The target is the toxin YoeB: MNIEFTPEGWEDYLWFQQNDKAGLKRINLLIKSIQREPFDGLGKPEPLKHNLSGFWSRRITGEHRLVYAVEDDEIRVVMCRYHY

The starting antibody Fv, numbered sequentially along each chain: VH: EVQLVESGGGLVQPGGSLRLSCAASGFTFSDYWMNWVRQAPGKGLEWVGEIEDKLLSHTTHYAESVKGRFTISRDDSKNSLYLQMNSLKTEDTAVYYCARGTDGIDTDSDDVYYKAPWGQGTTVTVSS VL: DIVMTQTPLSLSVTPGQPASISCKSSQSLDTGYESIYLNWVLQKPGQSPQRLIYEVSNRVSGVPDRFSGSGSGTDFTLKISRVEAEDVGVYYCMQEGDDITFGQGTKLEIK

Backbone model:
Amino acid sequence: MNIEFTPEGWEDYLWFQQNDKAGLKRINLLIKSIQREPFDGLGKPEPLKHNLSGFWSRRITGEHRLVYAVEDDEIRVVMCRYHY
Amino acid sequence: EVQLVESGGGLVQPGGSLRLSCAASGFTFSDYWMNWVRQAPGKGLEWVGEIEDKLLSHTTHYAESVKGRFTISRDDSKNSLYLQMNSLKTEDTAVYYCARGTDGIDTDSDDVYYKAPWGQGTTVTVSS
Amino acid sequence: DIVMTQTPLSLSVTPGQPASISCKSSQSLDTGYESIYLNWVLQKPGQSPQRLIYEVSNRVSGVPDRFSGSGSGTDFTLKISRVEAEDVGVYYCMQEGDDITFGQGTKLEIK
């Protein structure tokens, strides 16, 4: 599957690259898990509701979530810092 | 089917320079972080540095022992990884391996990701 | 830098007997994330290094189930339940944090 970042998702990803390499590695493992099984696997995947309906969440840590959508052969990362 | 082949090793005097190459095949090279690791004769493994994937603009990180003297680069269009070594010291004498990183985002399965072979190594000798 | 200390540095084992290698880090490898990036690497005589274990306890595909890893914090262990002749070589623990550091290596020999 192809990986796409929204502008906000990309800014969050770069923050981990620059400030928290362990968190960056965790995000990469979660994305790899999504590529194999989009709705199951690492990080307690769960569908989001209300204004985030159609998105899914994976746990990075207590403070941070990976929020994504899956369309055919594409994964879109919309945020990976803070809680939604 | 993943292959990494190092080249460019040789004999060089202290203070000299040498450039190593690593030819990669069997995977989407631009999606992977890459590493250089070295092994001095009769000694253990030592990480030299890493270069990140195309997504992260090939950002590099180095071990303190080589920082400022060594430069890692890559050419994704040629599936090639490079190590430029300047101001060489006798302590830099080692076999140099390139290795595919386990970081970054890729499309491969876990088996391919973690099973990636190291290259066979190229020998650098720094001696008067 | 995180220093990785292996014990023993040399190990001579009768075939069929168990072996155990300890690796201690100078700092906790617990990052607050669910993963601990501690690996075990084997270099067989005349060969390039190869990964055996990733994230403390996960065997790389094709690695025999006689190899197992465990540990947390600063203390990690590689166990071989029954040593075979093909297991000879040097075993390294390796942490993957902000940088990458290896233990000194443990040479496994058959006696």

All structures and binding outcomes here come from computation, and none has been measured.

## Variant 1

What does VH L56V, in CDR-H2, do to binding?

Predicted affinity decreases sharply, so the starting design remains the running best. The leucine rests against target Y13 and Q17, whereas the valine variant cannot be placed reliably on the target. The shorter side chain may fail to reach these residues.

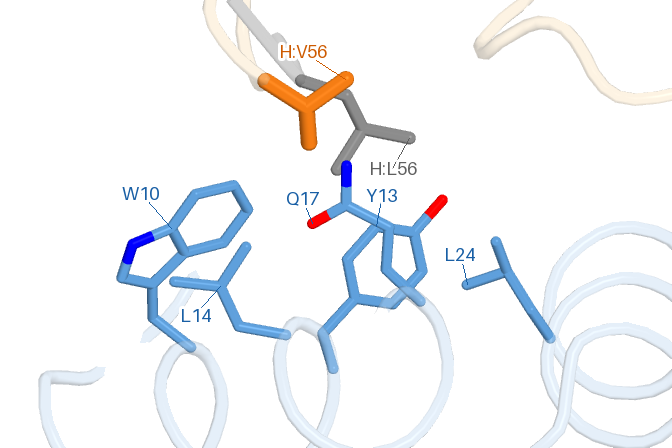
VH L56V laid onto the earlier pose near target Y13 and Q17, with the old side chain gray, the new one orange and target residues blue. Throughout, dashed lines are the polar contacts of just the one model drawn; the text follows the consensus of the predictions, so the two can differ.

## Variant 2

How do VH D106S in CDR-H3 and VL Y37F in CDR-L1 fare together?

The pair is expected to help greatly, and this variant becomes the running best. The backbone hydrogen bond at VH 106 moves from target Q35 to K32. VL Y37 lies against target K25 and L29 and hydrogen-bonds to the R26 backbone, while phenylalanine, lacking the hydroxyl, settles against target A22 and K25.

Elsewhere, VH L55 gains contact with target F5, VH I105 leaves target Y13, and some contacts with target K25 are lost. Neither mutation can be credited alone.

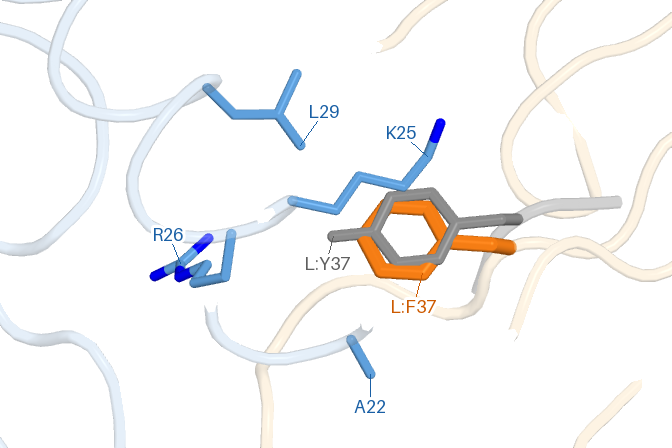
VL Y37F with target A22, K25, R26 and L29.

## Variant 3

What happens when VH E52V in CDR-H2 is paired with VL E55W in CDR-L2?

Predicted affinity decreases steeply, and neither is kept. VH E52 hydrogen-bonds to target Q17, and VL E55 only grazes target L29. The variant has no dependable modelled pose, so the lost bond, the added bulk or both could be responsible.

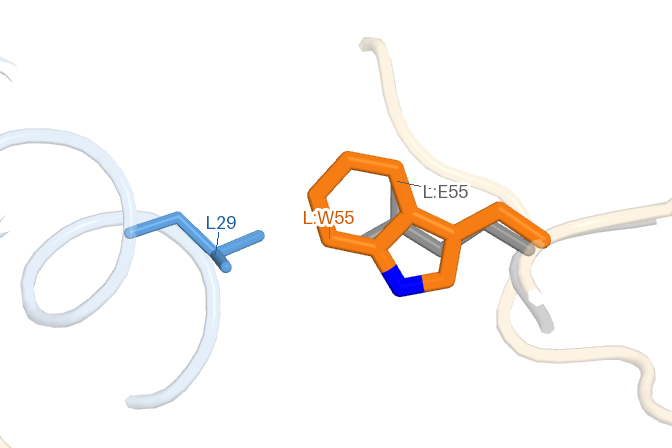
VL E55W with target L29.

## Variant 4

Does VL E96D, in CDR-L3, make a difference?

Predicted affinity increases, giving a new running best. Aspartate keeps the glutamate's salt bridge to target K25 and adds a backbone hydrogen bond with it. Backbone hydrogen bonds also appear between VL G97 and target A22 and between VH D103 and target N28, although VL T31 loses touch with target A22. The shorter acid may let the loop sit closer to the target helix.

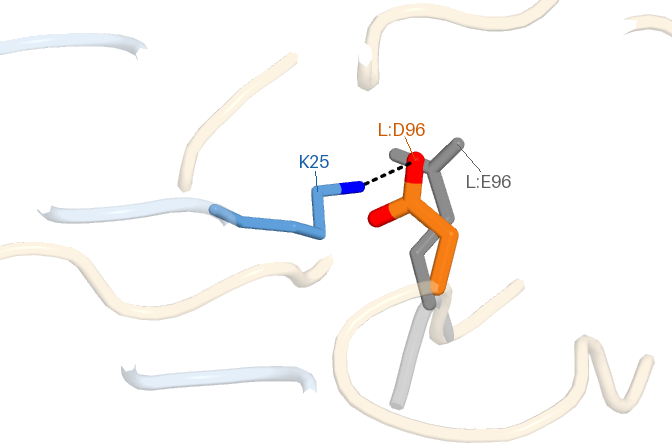
VL E96D with target K25.

## Variant 5

What is the effect of VH E52L?

Predicted affinity is essentially unchanged, and the running best stands. Leucine touches target Q17 in place of the glutamate's hydrogen bond, and VH T59 also loses its bond to that glutamine. Either these bonds contribute little or the new packing offsets their loss.

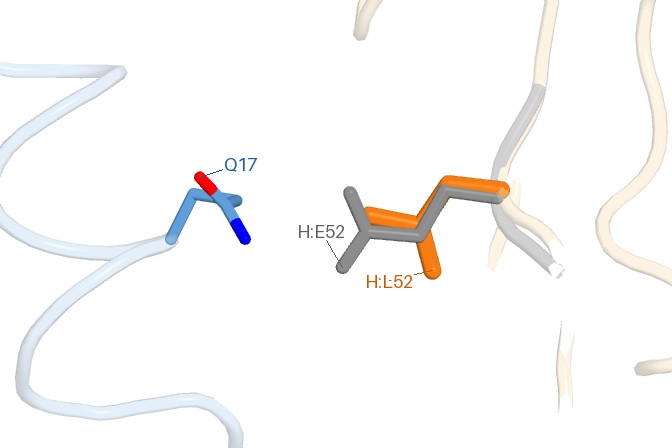
VH E52L with target Q17.

## Variant 6

What if VL F37D replaces the ring with an acid?

This is expected to hurt badly, so phenylalanine stays. In the running best, the ring contacts target A22, K25 and L29, but with aspartate no trustworthy pose emerges. A small, charged group is probably a poor partner for alanine, leucine and the hydrocarbon stem of lysine.

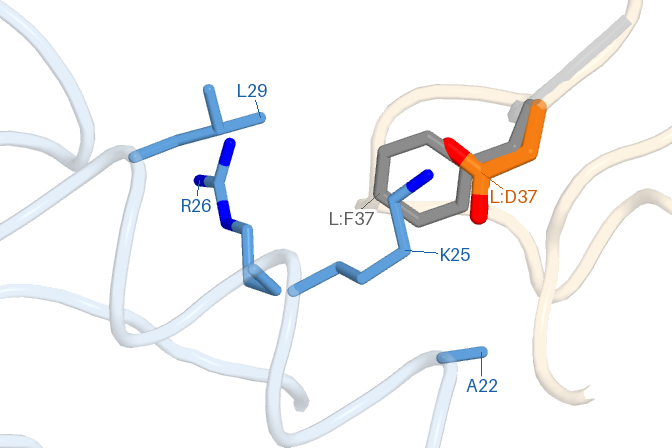
VL F37D laid onto the earlier pose, with target A22, K25, R26 and L29.

## Variant 7

How does CDR-L1 respond to VL S35V?

An increase in predicted affinity makes this the running best. Serine's hydrogen bond to target R26 gives way to a nonpolar contact between valine and target L29, and VL D99 gains a backbone hydrogen bond with target K21. Covering the leucine may be worth more than a bond that water can replace.

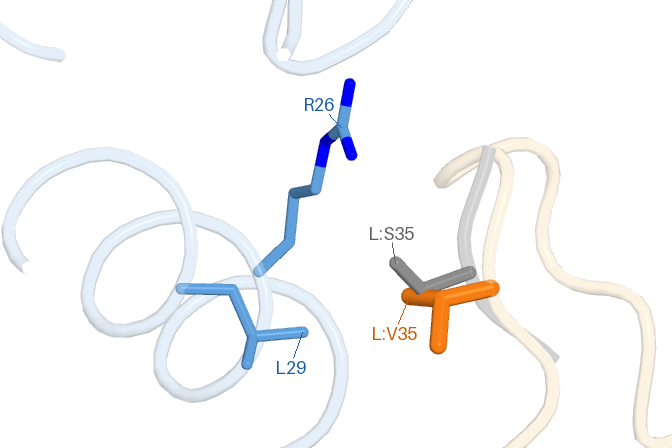
VL S35V with target R26 and L29.

## Variant 8

Does shortening the neighbouring acid with VL E34D matter?

Predicted affinity holds steady, and the mutation is not carried forward. Either acid forms salt bridges with target R26 and R59, suggesting that charge matters more here than reach.

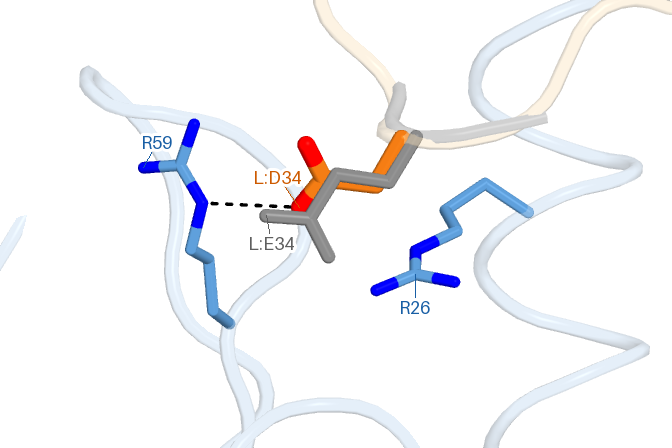
VL E34D with target R26 and R59.

## Variant 9

What comes of VH L55W, in CDR-H2?

Predicted affinity decreases, and leucine is retained. It nestles among target F5, W10 and Y13, whereas tryptophan only brushes W10. New contacts from VH L56 to target W10 and from VH D108 to target K32 apparently do not compensate. The indole may be too large for this aromatic patch.

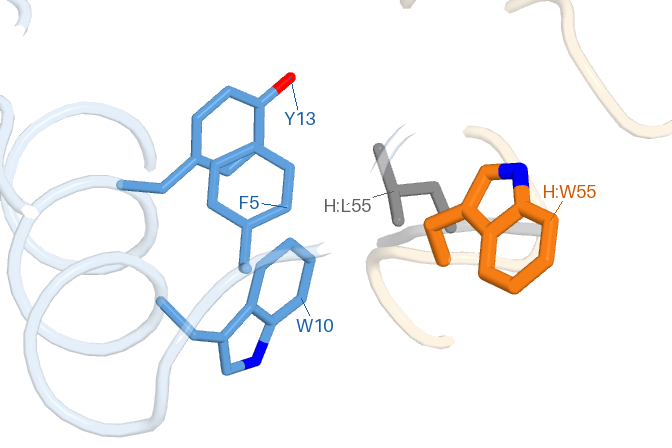
VH L55W with target F5, W10 and Y13.

## Variant 10

What does adding an acid to CDR-H3 with VH T102E do?

A large decrease in predicted affinity rules it out. Threonine and glutamate alike make only marginal contact with target K25. Around them, the salt bridges from VL D96 to target K25 and from VH D103 to target K21 disappear, while VL D99 trades its backbone bond with target K21 for a salt bridge. The extra charge may disturb the acids already arranged around these lysines.

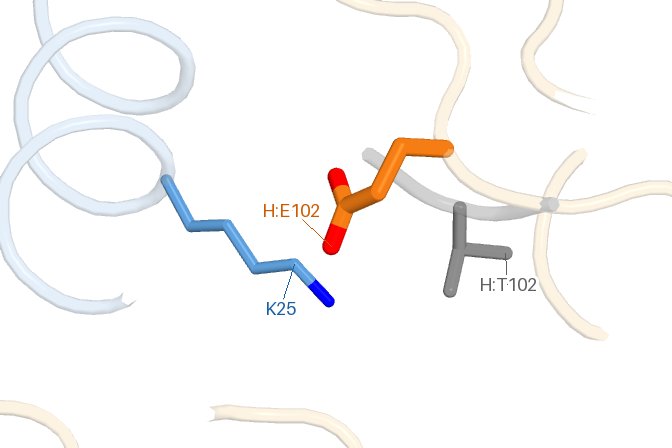
VH T102E with target K25.

## Variant 11

How does a different ring, VL Y33W, fare in CDR-L1?

It is expected to hurt, and tyrosine stays. The tyrosine hydrogen-bonds with target D20 and R26 and fits among A22, G23, I60 and T61. Tryptophan instead lies against target R26, L29, L30 and L42 and bonds to the R59 backbone, while VL G32 loses its backbone bond with target T61. The larger ring seems unable to occupy the tyrosine's niche.

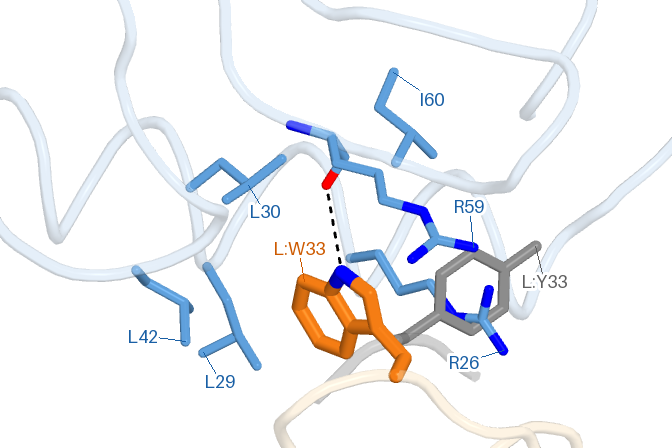
VL Y33W, with the old binder laid onto the new pose, near target R26, L29, L30, L42 and R59.

## Variant 12

What if VL V35E introduces a charge?

There is little change in predicted affinity, so valine remains. Glutamate preserves contact with target L29 and adds a salt bridge to R26. However, VL E34 loses its bridge to target R59, and VL Y33 its backbone bond with target R26. The gains and losses plausibly cancel.

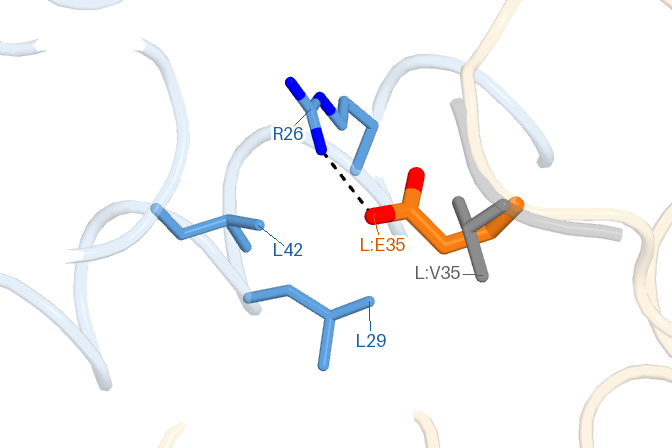
VL V35E with target R26, L29 and L42.

## Variant 13

Does the added methyl group of VL G97A matter in CDR-L3?

Predicted affinity stays about level, and glycine is kept. Either residue hydrogen-bonds to target A22 backbone to backbone, which needs no side chain. Nearby, the backbone bond with target K21 passes from VL D99 to VL D98.

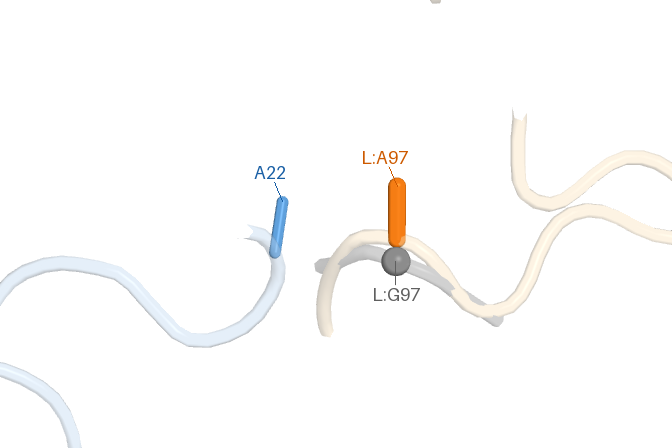
VL G97A with target A22.

## Variant 14

What happens when VL Y33W is combined with VL V35T?

Predicted affinity decreases, leaving the running best in place. Of the tyrosine's many contacts, tryptophan retains only target T61, and the VL G32 bond to that residue is lost again. Threonine exchanges valine's contact with target L29 for a hydrogen bond to R26. VL Y33W is predicted to hurt by itself and may explain the result, but threonine's share is unknown.

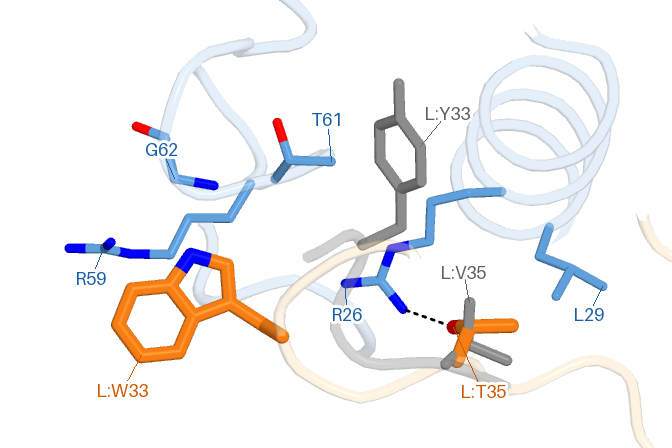
VL Y33W and V35T, with the old binder laid onto the new pose, near target R26, L29 and T61.

## Variant 15

What does VH S109D change in CDR-H3?

It is expected to be roughly neutral and is not adopted. Serine and aspartate both sit at the fringe of target R36, and no salt bridge forms despite the newly opposite charges.

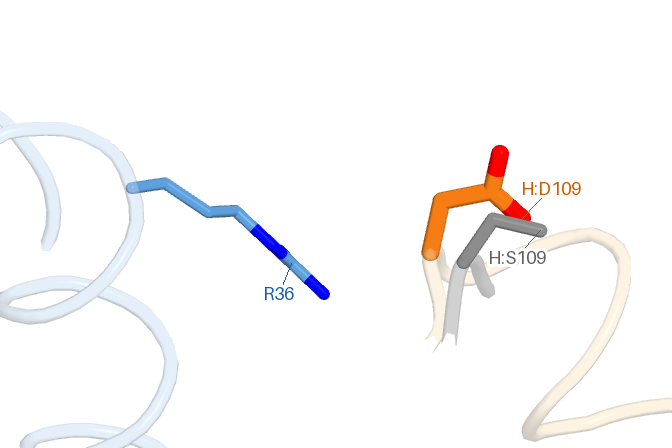
VH S109D with target R36.

## Variant 16

How does the aliphatic replacement VL F37L fare?

Predicted affinity decreases greatly, and phenylalanine is retained. Where the ring spans target A22, K25 and L29, leucine reaches only K25. The VL G97 bond to target A22 also disappears, as do the links from VH D103 and VL D99 to target K21. Hydrophobicity alone seems insufficient, and the broad, flat ring may support the surrounding contacts.

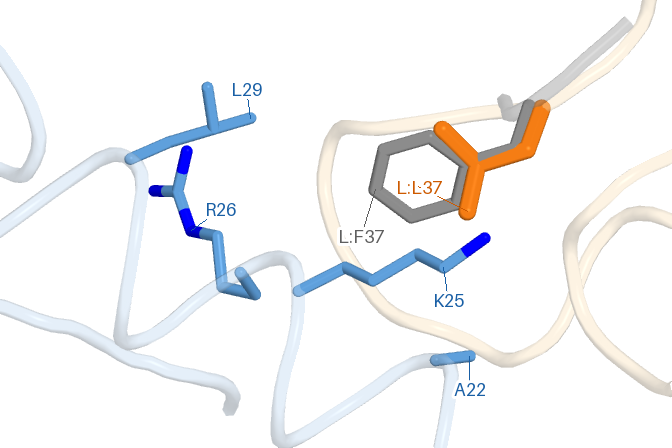
VL F37L with target A22, K25, R26 and L29.

## The overall best

The best design carries VH D106S with VL S35V, Y37F and E96D. Its modelled interface is confident, and its predicted affinity is far above that of the start.

Its sequence is: VH: EVQLVESGGGLVQPGGSLRLSCAASGFTFSDYWMNWVRQAPGKGLEWVGEIEDKLLSHTTHYAESVKGRFTISRDDSKNSLYLQMNSLKTEDTAVYYCARGTDGISTDSDDVYYKAPWGQGTTVTVSS VL: DIVMTQTPLSLSVTPGQPASISCKSSQSLDTGYEVIFLNWVLQKPGQSPQRLIYEVSNRVSGVPDRFSGSGSGTDFTLKISRVEAEDVGVYYCMQDGDDITFGQGTKLEIK

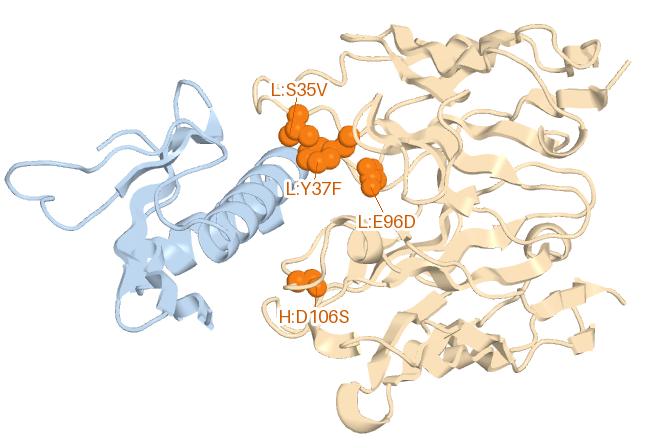
The whole final complex, with the target pale blue, the binder pale orange and side chains that differ from the start as orange spheres.

## What YoeB wants from a binder

The predictions favor closely fitted rings in CDR-L1: tyrosine at VL 33, between target D20 and T61, and phenylalanine at VL 37, across target A22, K25 and L29. At VL 35 they favor a side chain that reaches target L29, as valine and glutamate both do. Leucines at VH 55 and 56 suit the patch around target Y13, and VH I105 adds nonpolar contact with target I3 and I31.

Acids meet the target's basic residues in the model. VH E50, VH D103 and VL D96 engage the target's K21 and K25 pair, with aspartate preferred to glutamate at VL 96. Either acid at VL 34 serves target R26 and R59, and VH D110 pairs with target R36. Leucine at VH 52, aspartate at VH 109 and alanine at VL 97 are tolerated without predicted gain.

The predictions argue against tryptophan at VL 33 or VH 55, valine at VH 56, aspartate or leucine at VL 37, glutamate at VH 102, and the combination of VH E52V with VL E55W.